Editing an antibody Fv against a bacterial HMA domain-containing protein

Target sequence: MALKLKVPNIACEGCAETITESIHTMEPDAKVEVDVQAKTVTVESTASEESIKQSIVAAGYEIEGYQ

Starting Fv: VH: EVQLVESGGGLVQPDGSLRLSCAVSGYSIAYGLGLNWIRQAPGKGLEWVASVWLSGSAFYNPSVKGRITISRDDSKNTFYLQMNSLRAEDTAVYYCARRVGSYGGYRKEVWGQGTLVTVSS VL: DIQLTQSPSSLSASVGDRVTITCRASQSLYYPGSNFLNWYQQKPGKAPKLLIYAADKLESGVPSRFSGSGSGTDFTLTISSLQPEDFATYYCQQKLSYPLTFGQGTKVEIK

In silico complex, binder last:
Amino acid sequence: MALKLKVPNIACEGCAETITESIHTMEPDAKVEVDVQAKTVTVESTASEESIKQSIVAAGYEIEGYQ
Amino acid sequence: EVQLVESGGGLVQPDGSLRLSCAVSGYSIAYGLGLNWIRQAPGKGLEWVASVWLSGSAFYNPSVKGRITISRDDSKNTFYLQMNSLRAEDTAVYYCARRVGSYGGYRKEVWGQGTLVTVSS
Amino acid sequence: DIQLTQSPSSLSASVGDRVTITCRASQSLYYPGSNFLNWYQQKPGKAPKLLIYAADKLESGVPSRFSGSGSGTDFTLTISSLQPEDFATYYCQQKLSYPLTFGQGTKVEIK
């Protein structure tokens, strides 16, 4: 199941690393793709959508919607 | 074990071209964060050259002003750095570096050993 | 562009000494959740090795005698008790904005 989220306050390489690390702390095997220009996070995982969103929010990032 | 191995360095004349490779083993480049290319001129400090993300988005140091293209080939698990119009100031050891994901809470950044590019006059 | 200035550019120290190295950024490296400043160690002929990320987080496998502190524009790398293998050059790096930049380096030499 692939989840694609708009995360508008992604701005930099450090942002992408932080988000990826937060998701991987919960789900180490998740496939995470961050697009810094598009400000999107794509996650393929068996984890729930809410768990993925909570990981992103816990890292300090906002979710504007789905892509 | 994740390893990055740079290759393709060597002696090249000014205005020449060279393609560097960063071959990745032990990990699929479809996972993890983007790849960075960093260079170090002899006796000097570290300078970031370029980054590429999984999406294909690429960013370049202004000092390489459109002379450098970073790319990837997922089927070969390899990243590339195409270098054109080479100048004496491009002489350096070129490293590739990639942060792999936090598998089991473990975080580790991996660097290659470097490949030397010498631009002789 | 964000410039990073390290102090000192070199130092001499003995095994067992406490060593501090500073990195000053030309603008704040804070962004929600973190300060995007890394510390690297490099020995002659070797690739750099990440020690500290996000200003104060220790990379896996790095000895606990290494620590990072600071926020905003002022950051410090501390080695609490210098060991023979710690004689190297240390670099700070910011990952807040492109172009990514490194400090000029600090060489730690045996006294």

The site spans helical residues from E13 to E21 and V57 to A59, a strand from K31 to D35, and loop residues including N9, A11, C12, V36, Q37, G60 and Y61. It combines acidic side chains with small residues and accessible backbone. Binder residues carry H: (heavy chain) or L: (light chain), and target residues have no prefix. Numbering runs sequentially along each chain and follows no antibody scheme.

All structures and binding effects here are predicted by computation, and none is measured in a laboratory. Each step is compared with the parent, the best design up to that point.

Step 1. The edit is S to E at position H:57, where the CDR-H2 serine rests against Q37. It is predicted to be damaging, and the parent stays. The acidic D35 lies nearby, but the variant cannot be placed reliably, so contacts do not explain the result.

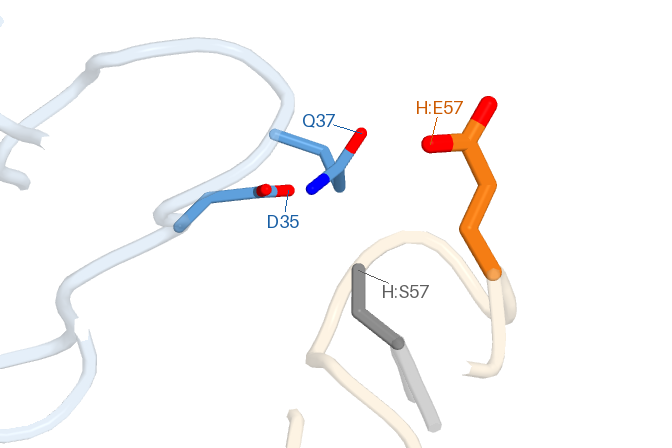
S to E at H:57 near D35 and Q37, with the old side chain gray, the new one orange and target residues blue. Only one of the repeated predictions is pictured each time, with dashes for its possible hydrogen bonds; some don't hold up in repeat predictions, and the text doesn't count them.

Step 2. W to F at position H:53 shrinks a CDR-H2 ring that lies against E13, A16 and V36. The edit is predicted to be tolerated without gain and is not kept. The phenylalanine meets D35, V36 and Q37 in a shifted pose. H:R99 gains salt bridges to E13 and E33 and a hydrogen bond to the V34 backbone, while H:R99 and H:L33 stop pressing on E17 and H:N36 loses its bond to E13. These changes may cancel.

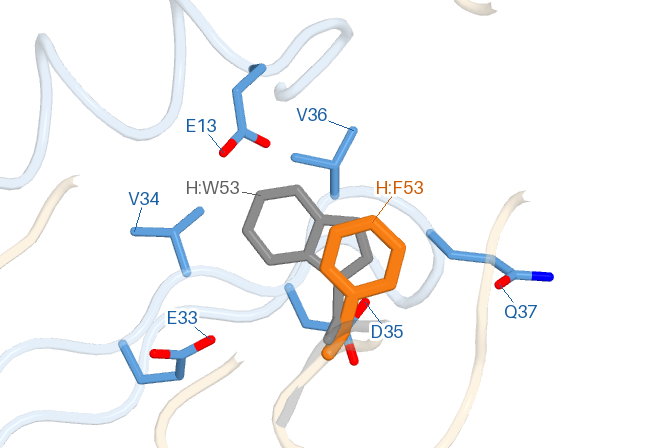
W to F at H:53 with E13 and E33 through Q37, the old binder overlaid on the new pose.

Step 3. Y to H at position L:53 alters a framework residue that only grazes E21. The predicted effect is neutral, and the parent is unchanged. The variant's pose is uncertain, so what the histidine touches is unknown.

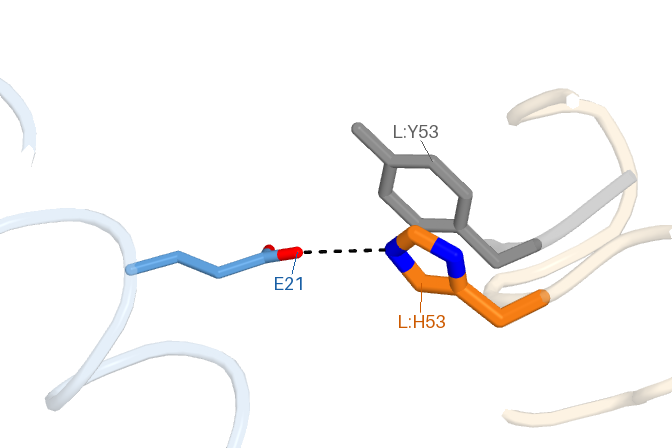
Y to H at L:53 beside E21.

Step 4. Two edits fall in CDR-H3: R to G at position H:99, which forms a salt bridge with E17, and S to D at position H:102, which contacts H24. The pair is predicted to be damaging and is dropped. No dependable pose emerges. Removing a positive charge and adding a negative one may suit this acidic helix poorly, but the edits cannot be separated.

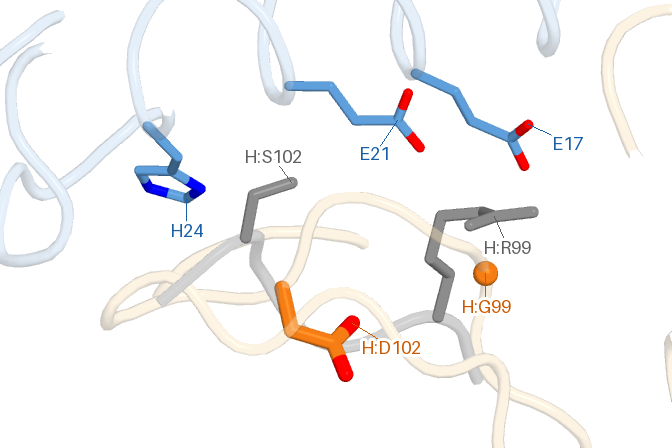
R to G at H:99 and S to D at H:102 near E17, E21 and H24, overlaid on the parent's pose.

Step 5. The edit is Y to K at position L:31. This CDR-L1 tyrosine hydrogen-bonds to the N9 backbone and lies against A11, C15 and Y61. Lysine is predicted to be damaging, so the parent stands. Its placement is unresolved, though a flexible charged chain may be a poor substitute for a ring on this uncharged patch.

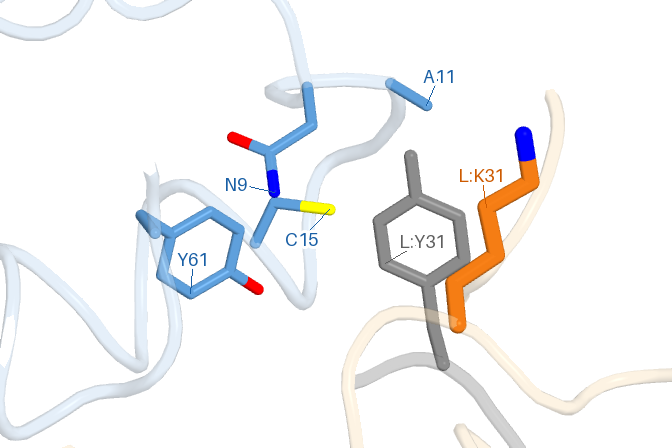
Y to K at L:31 with N9, A11, C15 and Y61.

Step 6. Four edits come together: S to E at position H:57, R to S at position H:107, Y to H at position L:31 and G to R at position L:33. The old residues respectively contact Q37, form a salt bridge with E21, bond to the N9 backbone and brush A59. The set is predicted to be advantageous and becomes the parent. H:E57 lies along V36 and Q37 and bonds to the Q37 backbone, despite the like charge of D35. L:H31 keeps the N9 bond with less packing, and L:R33 bonds to the A58 backbone and covers G60. H:S107 has no stable contact, and H:R99 loses its bridge to E17. New backbone bonds may outweigh the lost salt bridges, but no single edit can be credited, and H:E57 alone was unfavorable in step 1.

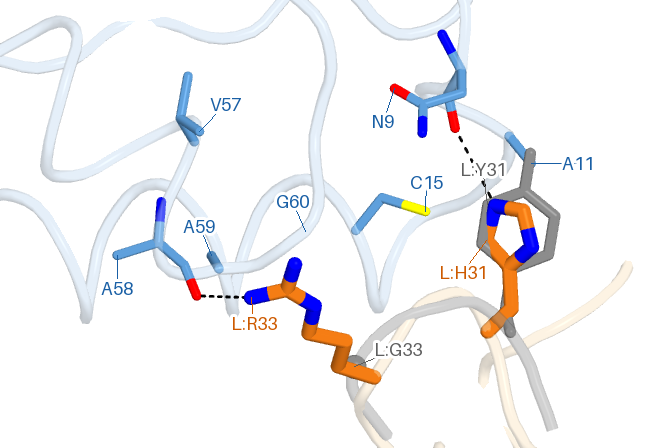
Y to H at L:31 and G to R at L:33 with N9, A11, C15 and V57 through G60.

Step 7. W to F at position H:53 is applied to the new parent, whose tryptophan still meets E13, A16 and V36. This time the prediction is advantageous, and the edit is kept. Phenylalanine retains the same partners, so contacts alone do not explain the gain. The contrast with step 2 suggests that the value of the smaller ring depends on the rest of the interface.

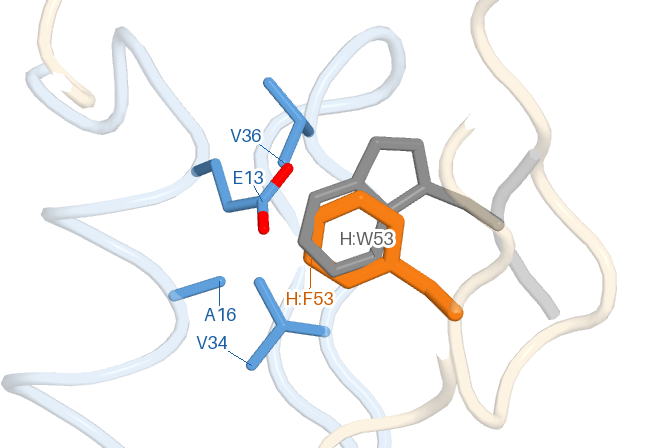
W to F at H:53 with E13, A16, V34 and V36.

Step 8. The edits are S to G at position L:34, Y to W at position L:53, L to W at position L:96 and Y to D at position L:98. In the parent, L:S34 skims T18, L:Y53 bonds to E21, L:L96 lightly meets A11 and C12, and L:Y98 lies against E13 and bonds to it. The combination is predicted to be severely damaging and is discarded. It yields no reliable pose. Repulsion between aspartate and E13 is one possible cause, and crowding by the tryptophans is another.

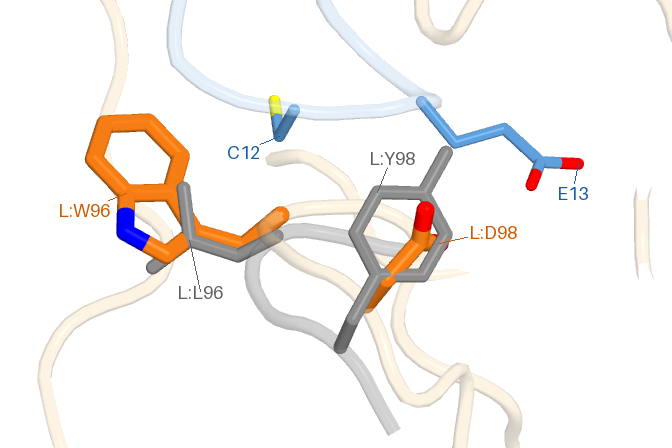
L to W at L:96 and Y to D at L:98 near C12 and E13, overlaid on the parent's pose.

Step 9. R to Y at position L:33 replaces the arginine that bonds to the A58 backbone and covers G60. The change is predicted to be damaging, and arginine stays. Tyrosine lies against A59 and G60 but lacks the hydrogen bond. Backbone carbonyls at a helix end often welcome a positively charged donor, which may explain the preference.

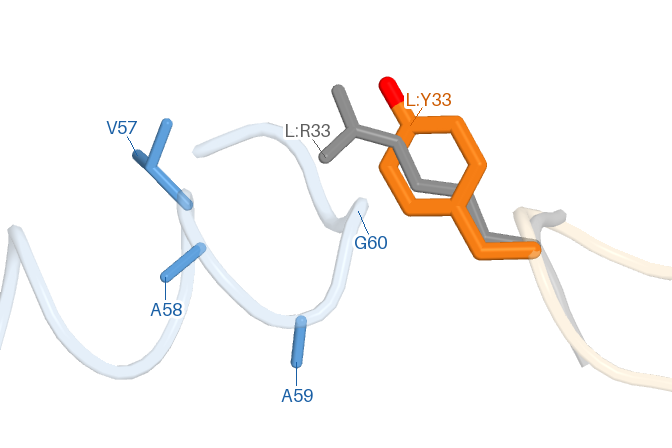
R to Y at L:33 with V57, A58, A59 and G60.

Step 10. The edit is P to M at position L:32, where proline sits against G60 and Y61. Methionine is predicted to be damaging and is not adopted. It contacts N9 and Y61, and neighboring L:R33 loses G60. Elsewhere, H:L33 gains contact with A16 and H:E109 approaches the like-charged E17. Proline probably helps hold CDR-L1 in a shape that fits this surface.

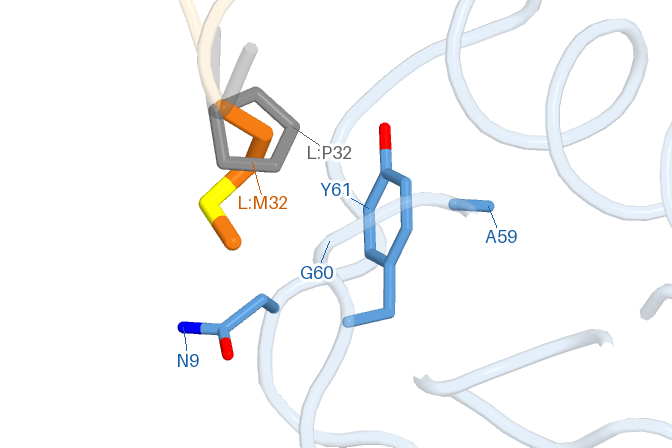
P to M at L:32 with N9, A59, G60 and Y61.

Step 11. This step combines Y to I at position H:31, L to V at position H:54, Y to W at position H:103 and Y to D at position L:98. The old residues respectively contact K31, contact E33, graze P28 and D29, and bond to E13. The predicted outcome is severely damaging, and the parent remains. The complex is too uncertain to interpret. L:D98 is shared with step 8, which makes an acid beside E13 a suspect without isolating it.

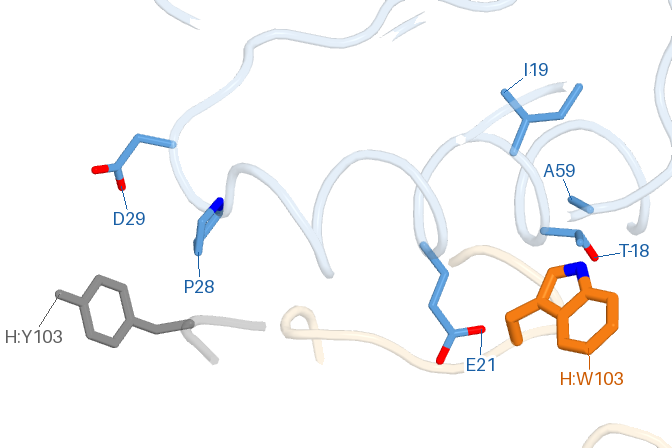
Y to W at H:103 with target residues including E21, P28 and D29, overlaid on the parent's pose.

Step 12. F to E at position H:59 replaces a CDR-H2 ring that rests on V36 and Q37. This edit is predicted to be damaging and is set aside. The glutamate hydrogen-bonds to Q37 but gives up the packing, while H:E57 is no longer close to D35 and loses its bond to the Q37 backbone. Nonpolar cover of this loop appears to be worth more than the new polar contact.

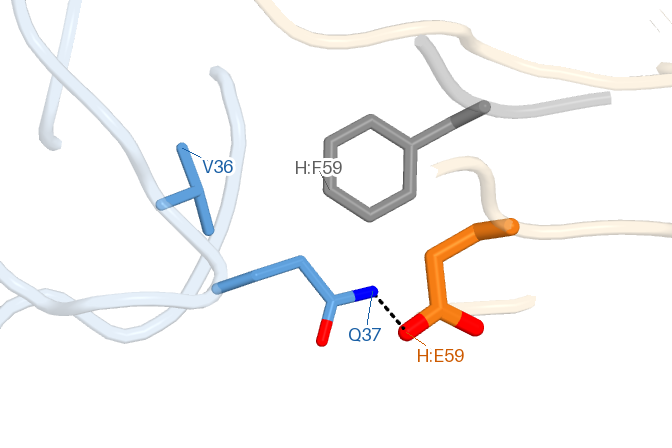
F to E at H:59 with V36 and Q37.

Step 13. The edits are G to A at position H:34, which has no lasting target contact, and L to A at position L:96, which lightly meets A11 and C12. Together they are predicted to be advantageous, and both are carried forward. H:A34 just reaches E13, L:A96 grazes C12, and H:L33 gains contact with A16. These small changes explain little. A stiffer CDR-H1 or less bulk near C12 could contribute, and neither edit is tested alone.

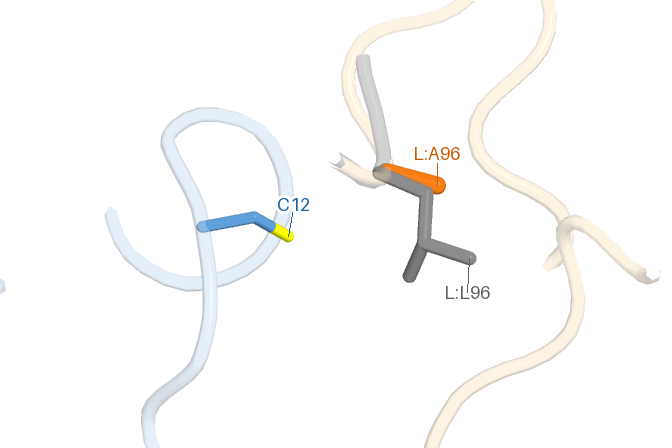
L to A at L:96 beside C12.

Step 14. S to H at position L:34 enlarges a CDR-L1 residue that only skims T18. Histidine is predicted to be tolerated, with no clear benefit, and the parent keeps serine. The ring settles against T18 and hydrogen-bonds to the A59 backbone. Why these added contacts bring no gain is unclear.

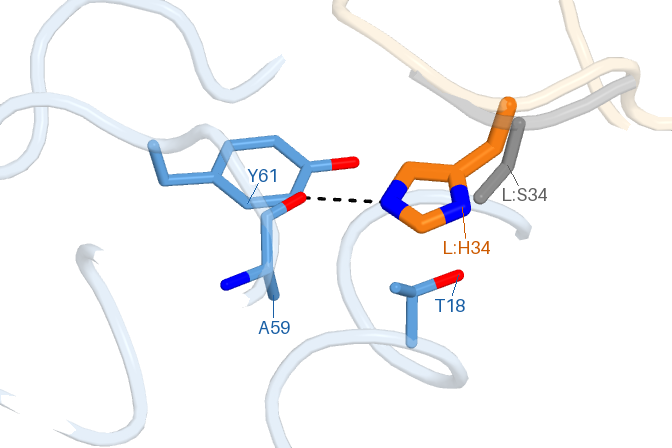
S to H at L:34 with T18, A59 and Y61.

Step 15. The edits are L to Y at position H:54, E to H at position H:57, K to T at position L:95 and A to V at position L:96. H:L54 contacts E33, H:E57 lies along D35 to Q37 and bonds to the V36 and Q37 backbone, and L:A96 grazes C12. L:K95 forms salt bridges with E13 and E17 and a backbone-to-backbone bond with G14. The set is predicted to be severely damaging and is rejected. No trustworthy pose is obtained. Losing the lysine's charge pairing is a plausible cause, though any of the edits may contribute.

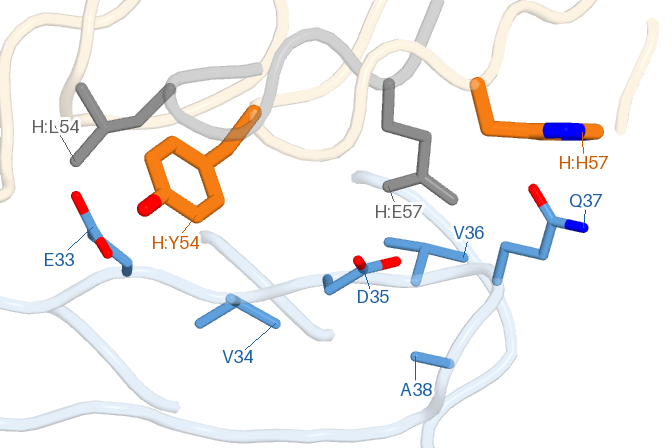
L to Y at H:54 and E to H at H:57 with E33 through A38.

Step 16. The edit is L to Q at position H:33, where the CDR-H1 leucine lies across A16, E17 and T20. Glutamine is predicted to be advantageous and enters the parent. It keeps E17 and T20 and lets go of A16. No new hydrogen bond appears, but a polar amide may suit these polar helix residues better than leucine does.

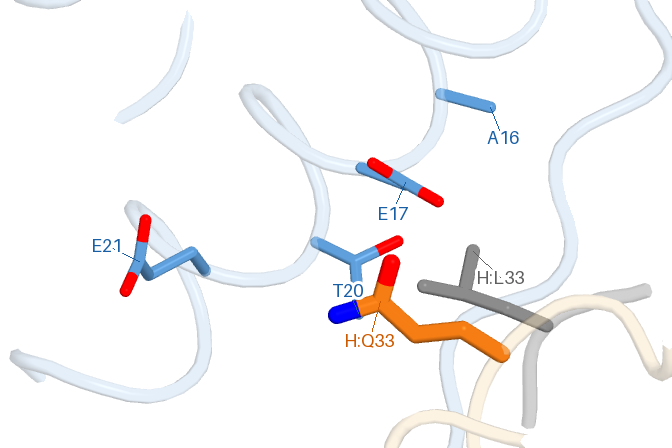
L to Q at H:33 with A16, E17, T20 and E21.

Step 17. S to H at position L:34 is applied to the current parent, where serine still barely reaches T18. The edit is now predicted to be advantageous and is retained. Histidine again meets T18 and bonds to the A59 backbone, while L:K95 loses its bridge to E13. The parent differs from that of step 14 only by H:Q33, so the benefit seems to depend on context in a way the histidine's contacts do not reveal.

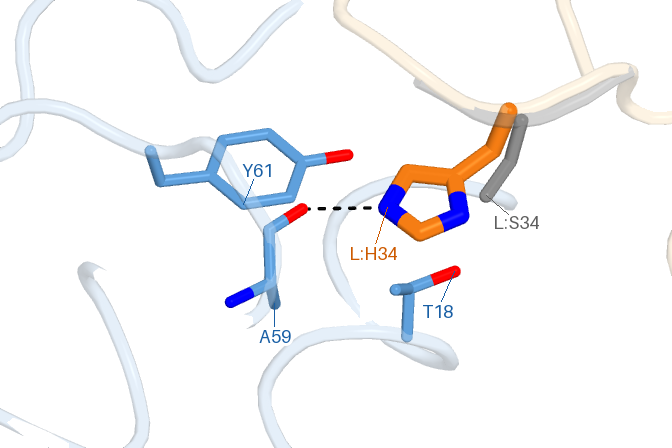
S to H at L:34 with T18, A59 and Y61.

Step 18. The edits are L to F at position H:54, R to H at position L:33, Y to W at position L:53 and L to F at position L:100. The old residues respectively contact E33, engage A58 and G60, bond to E21 and contact E13. The group is predicted to be severely damaging, and the parent is kept. The variant has no well-defined pose. Losing the arginine's backbone bond would fit step 9, but the larger rings elsewhere may also crowd the interface.

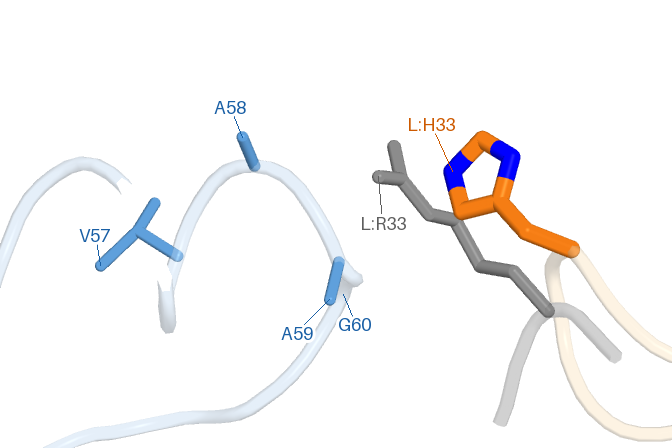
R to H at L:33 with V57 through G60, overlaid on the parent's pose.

The best design overall comes from step 17. It carries H:Q33, H:A34, H:F53, H:E57, H:S107, L:H31, L:R33, L:H34 and L:A96, and is predicted to be far better than the start, with a confidently modelled interface.

Final Fv: VH: EVQLVESGGGLVQPDGSLRLSCAVSGYSIAYGQALNWIRQAPGKGLEWVASVFLSGEAFYNPSVKGRITISRDDSKNTFYLQMNSLRAEDTAVYYCARRVGSYGGYSKEVWGQGTLVTVSS VL: DIQLTQSPSSLSASVGDRVTITCRASQSLYHPRHNFLNWYQQKPGKAPKLLIYAADKLESGVPSRFSGSGSGTDFTLTISSLQPEDFATYYCQQKASYPLTFGQGTKVEIK

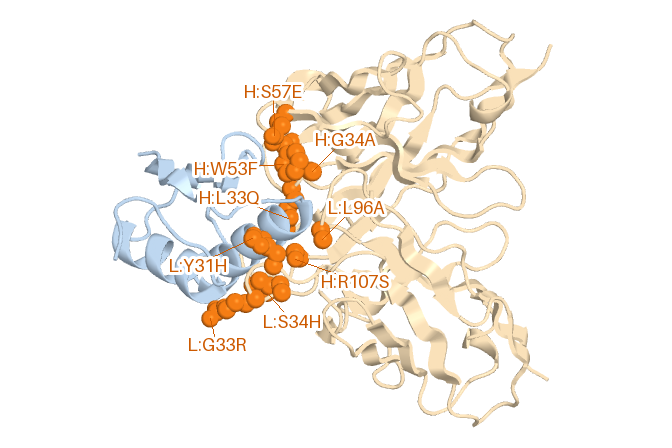
The final complex, with the target pale blue, the binder pale orange and side chains that differ from the start as orange spheres.

For this target, the predictions favor a CDR-L1 that offers hydrogen bonds to the backbone: a polar ring at L:31 for N9, arginine at L:33 for A58 and, in a suitable context, histidine at L:34 for A59. Proline at L:32 fits against G60 and Y61, and L:F36 covers C12, G14 and C15. In CDR-H2, they favor phenylalanine at H:53 against E13, A16 and V36, and an aromatic ring at H:59 over V36 and Q37. Glutamate at H:57 bonds to that loop's backbone but is supported only alongside other edits.

On the acidic helix, the predictions favor polar glutamine at H:33 over leucine. The best model also keeps donors for E13 (H:N36, H:S51 and L:Y98), L:Y53 for E21 and the positive L:K95 for E17, although their individual importance is not established. Lysine at L:31, methionine at L:32, tyrosine at L:33 and glutamate at H:59 are each disfavored. Aspartate at L:98, tryptophan at L:53 and replacements of H:L54 also warrant caution, but they appear only in groups of edits.